# Single substitutions in a calmodulin minibinder

The binder covers a surface that spans both lobes of calmodulin, the eukaryotic calcium sensor, where hydrophobic patches are bordered by acidic side chains. Of the three helices in this 93-residue design, helix 1 and most of helix 2 face the C-terminal lobe, while the end of helix 2 and helix 3 face the N-terminal lobe.

Target sequence: MSSNNEAALGLTEEQVAEFKEAFSLFDKDGDGTITTKELGTVMRSLGQNPTEAELTDMVNEVDADGNGTIDFSEFLTMMARKMKDSDTEEELKEAFRVFDKDGNGYISAAELRHVMTNLGEKLTDEEVDEMIREADIDGDGQVNYEEFVKMMMSK

Starting design: GPETYEEQVRRRHGERGVRALHAWRRFYRKLRKEYRLRKIAMLEAFIEALRAELAEAKKDPKKNKREIKKIERLIKFLKRQIEKVEKKIAADQ

The two are predicted to dock like this:
């Protein structure tokens, strides 16, 4: 039963209802499936922004042939896995990725200053240096922002 | 109990480190708002693309009745998603 599976995945009834509504809008034949080509669009309708690599990984997990469909149970499992982290932590990581031009998981002092300026934060050079020094876990002048976000969100 | 992150920062870098930590927390609040505003913008762009499709489908409403209904339902759903994000921004004020 999908409600038992939903509880095992850690999803609330409201979350499941929202996912079902989005899924049904792309279920052309009403047969309980969407195409793998529609996965990204369904996720974007839910306010997600999966990368092409993430979409490829999800599709490969359920459709190695590349011509199949995704039923709601499979979709629900994919969404639960993507939503492991807290909403706040995931939002911060996604926001940093927008500014990670190289896509390498790191942000330099120059990139960080640029982001802060775009957000209207007026910081002195000394303040930025202190922030970078605190966040530069490896001592290499770059911030592994996913690790730093996890540390910042801990008690 | 285990040492908090702020306690670790104070031990390693003193009060300058703690001030830097608090500056990062203020920055995170601004960054989270920017991300939410970008999410709204993306959803609004999706709605605008759907409005263009809707207008085209309405040129032959008898032929495109099912398509029109589907597009209208999707636009309504997307507007509800925007409202949810707007509520999060307002609540975080």
């Amino acid at each position: 039963m999908s409600s038992n599976n939903e509880a095992a995945l850690g999803l609330t009834e409201e979350q499941v209802a929202e996912f079902k509504e989005a899924f049904s809008l792309f279920d052309k034949d009403g047969d309980g499936t969407i195409t793998t080509k529609e996965l990204g669009t369904v996720m974007r309708s839910l306010g997600q922004n999966p990368t092409e690599a993430e979409l490829t990984d999800m599709v490969n997990e359920v459709d190695a042939d590349g011509n199949g469909t995704i039923d709601f149970s499979e979709f629900l499992t994919m969404m639960a896995r993507k939503m492991k982290d807290s909403d706040t932590e995931e939002e911060l990581k996604e926001a940093f990725r927008v500014f990670d031009k190289d896509g390498n998981g790191y942000i330099s002092a120059a990139e960080l200053r640029h982001v802060m300026t775009n957000l209207g934060e007026k910081l002195t050079d000394e303040e930025v240096d202190e922030m970078i020094r605190e966040a530069d876990i490896d001592g290499d002048g770059q911030v592994n922002y996913e690790e730093f976000v996890k540390m910042m969100m801990s008690k | 109990g285990p040492e908090t992150y702020e306690e670790q920062v104070r031990r390693r870098h003193g009060e300058r480190g703690v001030r830097a930590l608090h500056a990062w927390r203020r920055f995170y609040r601004k960054l989270r708002k920017e991300y939410r505003l970008r999410k709204i913008a993306m959803l609004e762009a999706f709605i605008e693309a759907l409005r263009a499709e809707l207008a085209e489908a309405k040129k032959d409403p008898k032929k495109n009745k099912r398509e029109i209904k589907k597009i209208e339902r999707l636009i309504k759903f997307l507007k509800r998603q925007i409202e949810k994000v707007e509520k999060k921004i307002a609540a975080d004020q």

All structures and binding effects described here are computed, not measured. Each variant is built on and compared with the reference, which is the best design so far and initially the starting design.

## M42I

Binder M42, in helix 2, rests against target R44 and G47. The M42I variant probably binds less strongly and is set aside. It has no reliable modelled placement, so its contacts are unknown. One possibility is that isoleucine, which branches next to the backbone, fits this helical site poorly.

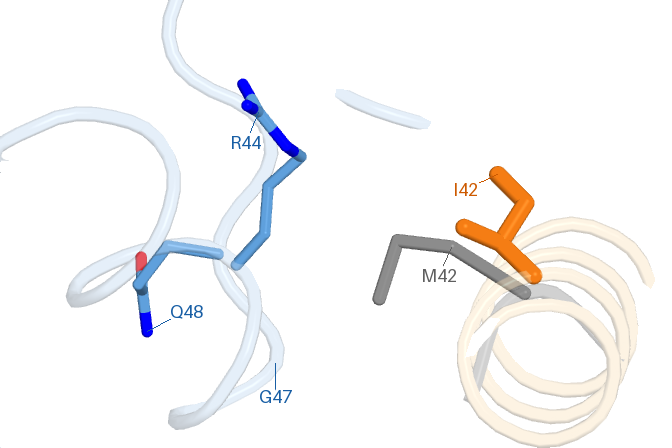
M42I overlaid on the reference pose near target R44, G47 and Q48, with the old side chain gray, the new one orange and target residues blue. The close-ups each come from a single predicted structure, whose polar contacts are dashed; a bond that most other predictions lack is treated as absent in the text.

## F77L

Binder F77, in helix 3, contacts target E21, A22, L25 and S45. F77L boosts predicted affinity, and this variant becomes the reference.

Leucine keeps the contacts with A22 and S45. Elsewhere, binder K39 gains a hydrogen bond to the backbone of target G47, and binder K70 and Q81 reach target F26 and L46, respectively. Binder M42 loses target G47, and binder F46 loses target T41 and S45. The smaller hydrophobic side chain may let the helices settle more favorably on this lobe.

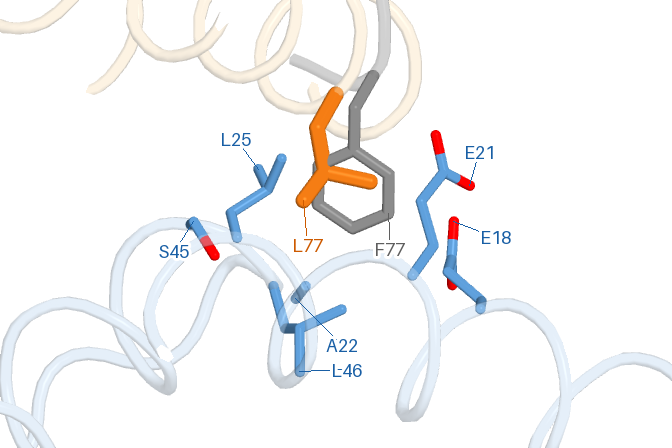
F77L among target E18, E21, A22, L25, S45 and L46.

## L74D

Binder L74, in helix 3, lies against target L25 and F26. With L74D, the binder is predicted to hold the target far more loosely, so leucine stays. The variant cannot be placed with confidence. The likely cause is the cost of stripping water from a charged carboxylate to set it against a nonpolar patch.

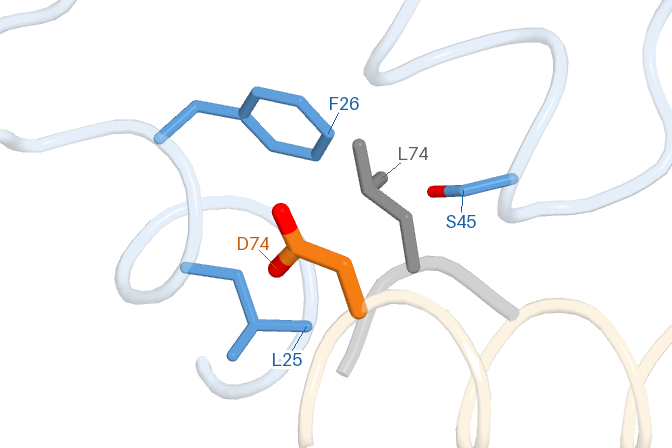
L74D near target L25, F26 and S45.

## L43F

Binder L43, in helix 2, only grazes target R44 and G47. The binder bearing L43F is expected to bind less well than the reference and is not kept. Phenylalanine does rest on G47, but a glycine offers little surface, and the contact may not repay the cost of accommodating a ring.

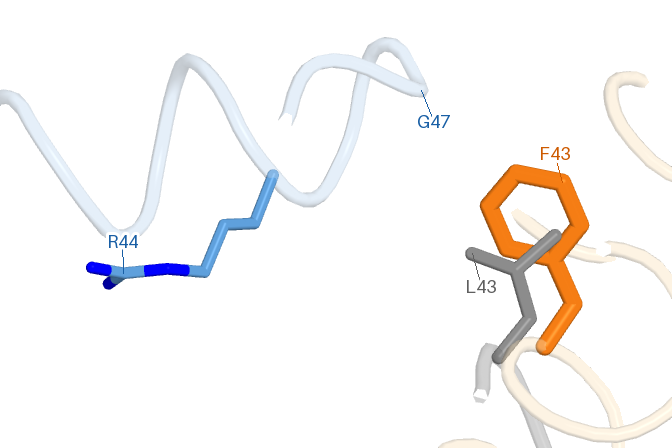
L43F beside target R44 and G47.

## F27A

Binder F27, in helix 2, contacts target M116 and L119. With F27A, computed affinity rises sharply, and the reference now carries both F77L and F27A.

Alanine retains only the M116 contact. Farther away, binder Y5 gains a backbone hydrogen bond with target K155, and binder Y35 both leans on and hydrogen-bonds to target E90. These distant gains suggest that the ring hinders the seating of the binder as a whole, even though it suits its hydrophobic neighbors chemically.

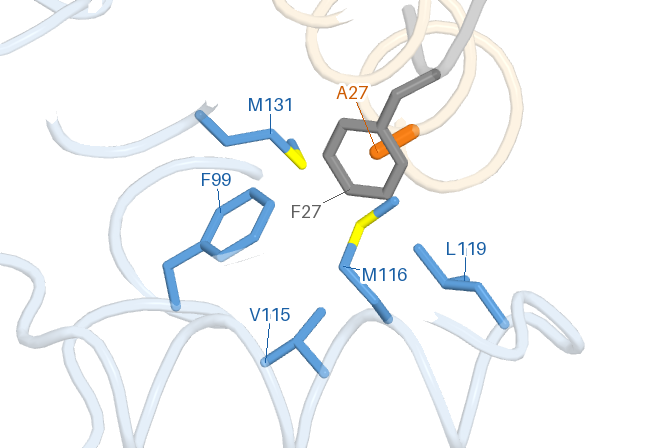
F27A with target F99, V115, M116, L119 and M131.

## K30V

Binder K30, in helix 2, forms a salt bridge with target E121, lies along target L119 and hydrogen-bonds to its backbone. The K30V variant is predicted to associate about as readily as the reference, which is retained. Valine loses both polar interactions and just brushes L119. Those interactions may be worth little because water competes for them.

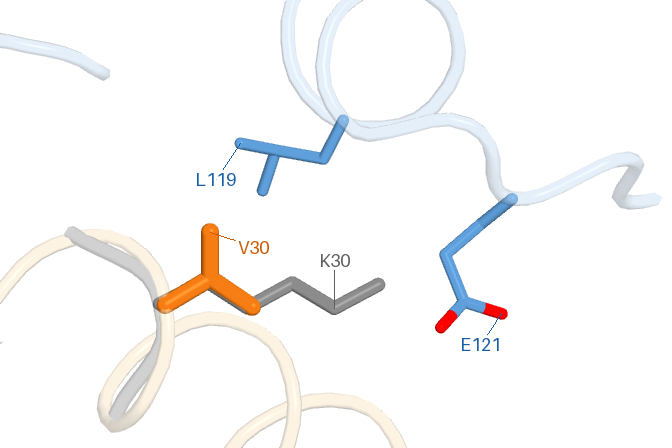
K30V beside target L119 and E121.

## R73K

Binder R73, in helix 3, leans on target L25. The R73K variant probably binds about as strongly, and the reference stands. Lysine keeps the L25 contact, presumably through an aliphatic stem much like that of arginine.

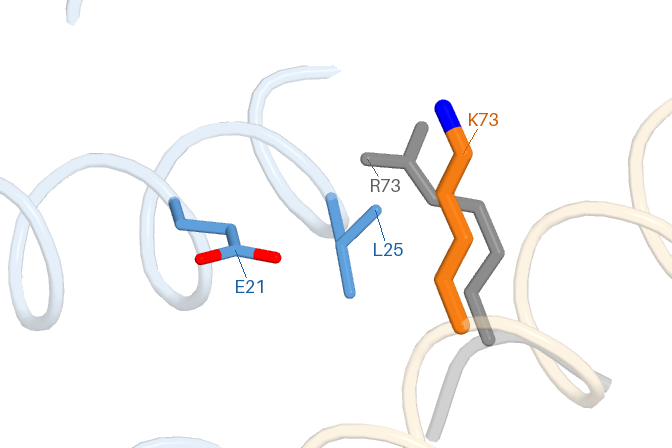
R73K with target E21 and L25.

## R73E

R73E reverses the charge of the same binder arginine, which touches target L25. The substitution leaves predicted affinity essentially intact and is not adopted. Glutamate still contacts L25, despite the like charge of target E21 nearby, and binder K70 shifts from target F26 to L25. Charge appears to matter little at this position.

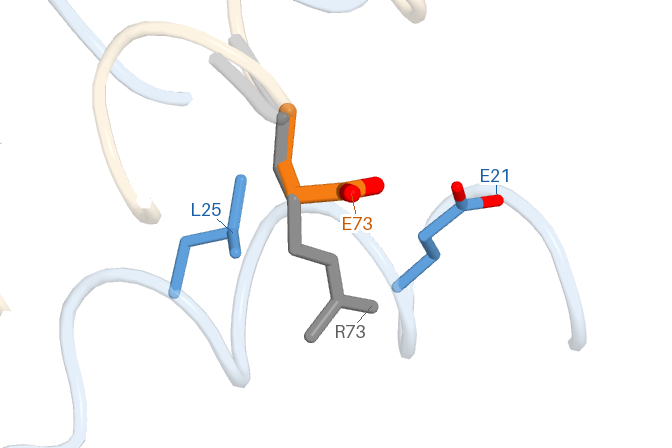
R73E with target E21 and L25.

## R16N

Binder R16, early in helix 2, lies against target E130. With R16N, the modelled binder holds the target much as the reference does, so arginine stays. Asparagine also touches E130, suggesting that this contact requires neither a long side chain nor a positive charge.

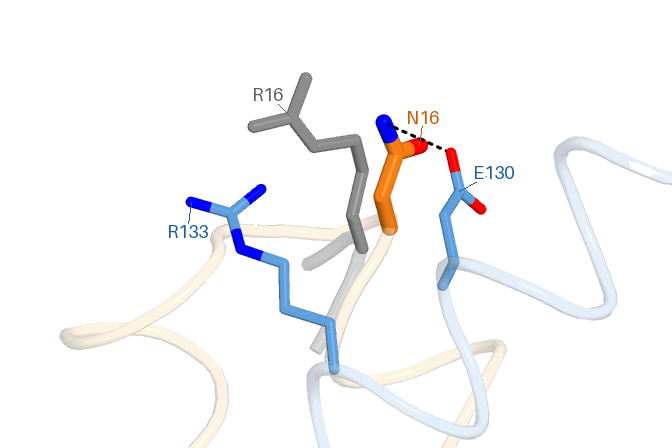
R16N near target E130 and R133.

## Q81Y

Binder Q81, in helix 3, hydrogen-bonds to target E18 and contacts target L46 and G47. The binder bearing Q81Y is expected to bind about as well as the reference and does not replace it. Tyrosine keeps only G47, and binder R80 loses its salt bridge with target E18. The contacts do not explain why these losses are tolerated.

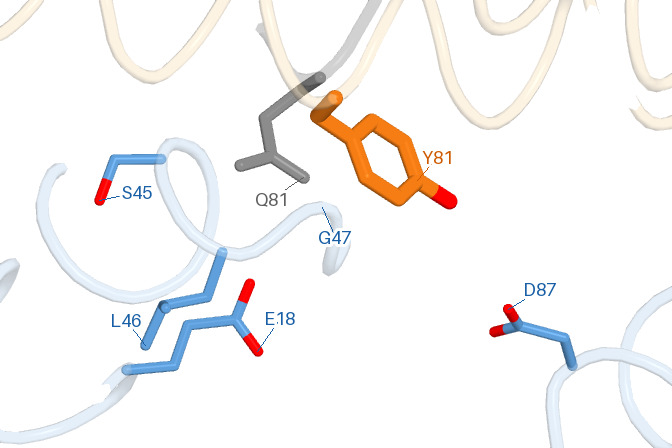
Q81Y among target E18, S45, L46, G47 and D87.

## L31W

Binder L31, in helix 2, sits in a hydrophobic patch formed by target A95, V98, F99 and L119. With L31W, computed affinity falls steeply, and leucine is retained.

Tryptophan loses F99 and meets target E94 instead, while binder Y35 loses both its hydrogen bond and its packing with target E90. The indole is probably too large for the space that leucine fills and may displace the next turn of the helix.

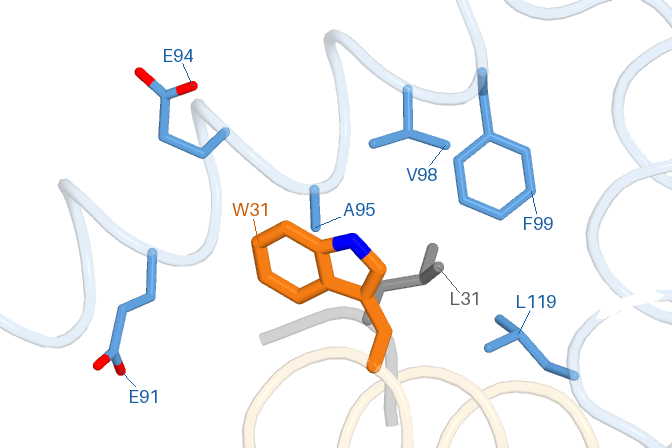
L31W among target E91, E94, A95, V98, F99 and L119.

## Y28I

Binder Y28, in helix 2, contacts target L92, A95 and M152. The Y28I variant is predicted to associate less readily than the reference and is set aside.

Isoleucine keeps M152 but trades L92 and A95 for target F99 and F148. Binder R25 replaces binder W24 against M152, binder R32 exchanges packing on target E91 for a salt bridge, and binder Y35 loses its packing against target E90. The shorter, branched side chain seems to disturb the fit of its neighbors, so hydrophobicity alone may not suffice here.

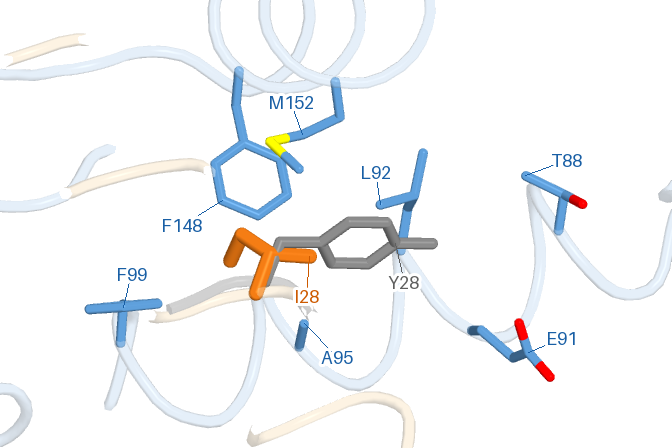
Y28I among target L92, A95, F99, F148 and M152.

## L78M

Binder L78, in helix 3, rests on target S45. The L78M variant probably binds about as strongly, leaving the reference unchanged. Methionine makes the same contact, as might be expected of a nonpolar residue of similar size. A distant salt bridge forms between binder R16 and target E130 without evident benefit.

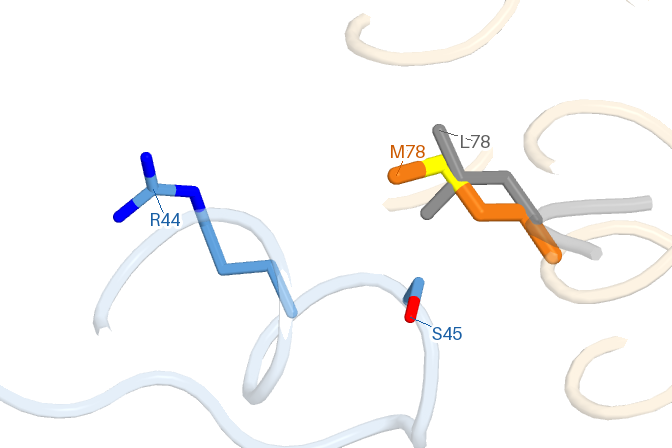
L78M beside target R44 and S45.

## R66D

Binder R66, in helix 3, touches K28 in a target loop. R66D has little effect on predicted affinity and is not carried forward. Aspartate makes no persistent target contact, although its charge complements the lysine. This edge of the interface probably contributes little.

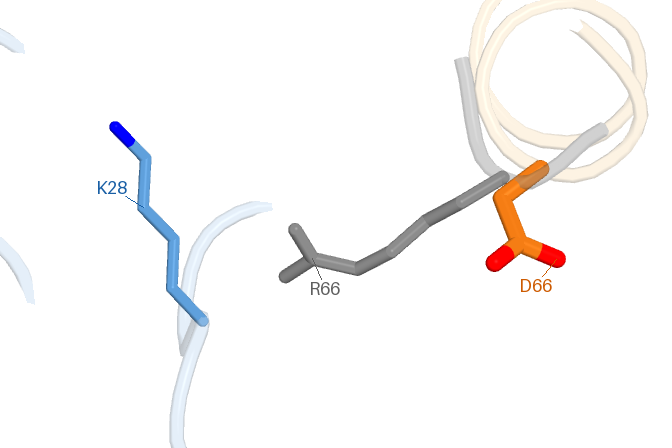
R66D near target K28.

## R73L

R73L removes the charge from the binder position that leans on target L25. The resulting binder is expected to hold the target about as tightly as the reference, which stays. Leucine maintains the L25 contact, as lysine and glutamate do, so a few nonpolar carbons appear to be sufficient.

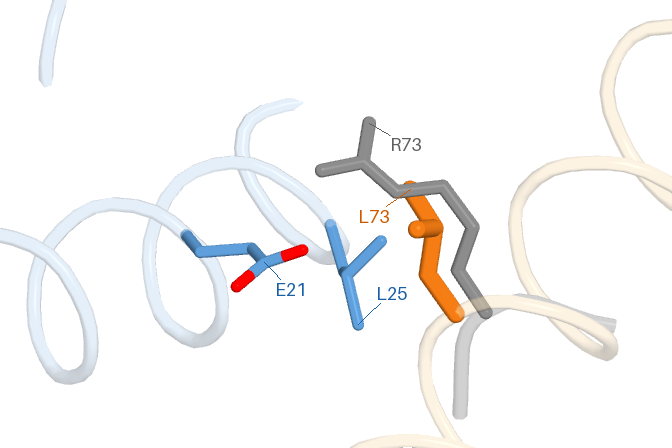
R73L with target E21 and L25.

## M42Y

In the current reference, binder M42 contacts N49 in a target loop. With M42Y, computed affinity holds roughly steady, and methionine is kept. Tyrosine also lies against N49. This tolerance of a ring suggests that branching, more than bulk, underlies the M42I result, although the two variants derive from different references.

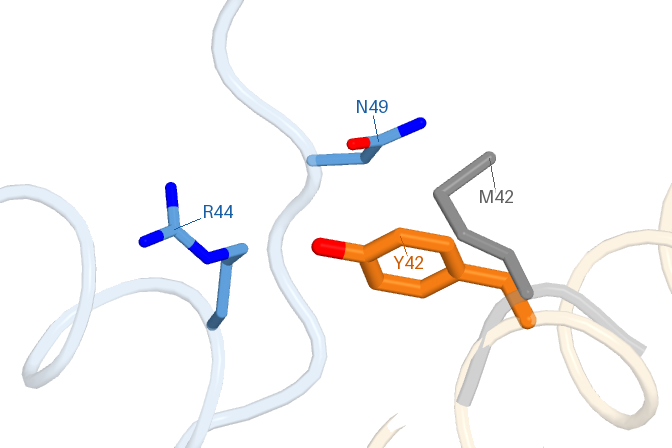
M42Y beside target R44 and N49.

## The design carrying F27A and F77L

The best design in the series combines F27A and F77L. It has a confidently modelled interface and is predicted to bind far better than the starting design.

Final sequence: GPETYEEQVRRRHGERGVRALHAWRRAYRKLRKEYRLRKIAMLEAFIEALRAELAEAKKDPKKNKREIKKIERLIKLLKRQIEKVEKKIAADQ

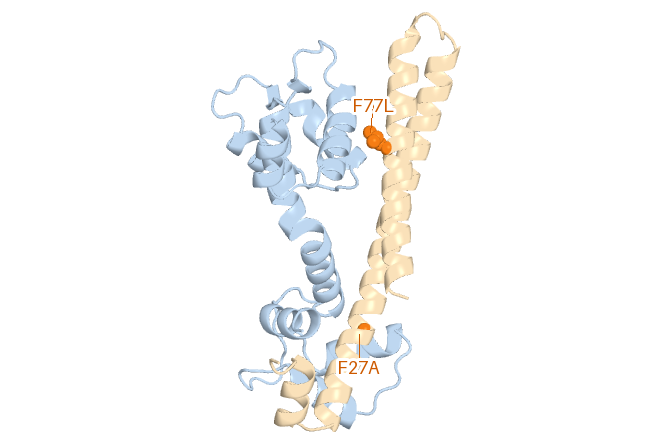
The whole final complex, with calmodulin pale blue, the binder pale orange and the substituted side chains A27 and L77 as orange spheres.

## What the predictions favor

On the C-terminal lobe, the predictions favor a hydrophobic face on binder helix 2 with closely matched side-chain sizes: a small alanine at 27, an aromatic tyrosine at 28 and a medium-sized leucine at 31. Binder W24 fills a pocket that includes target F99, L112, M131 and F148, although no variant tests its importance. On the N-terminal lobe, they favor leucine at binder 74, against target L25 and F26, and at binder 77, against target E21 and A22.

Binder positions 16, 30, 66, 73, 78 and 81 accept the substitutions tried with little predicted change, even where a salt bridge is lost, and position 42 accepts tyrosine. The features to avoid in the binder are a negative charge at 74, isoleucine at 28 or 42, and bulky aromatic rings at 27, 31, 43 or 77.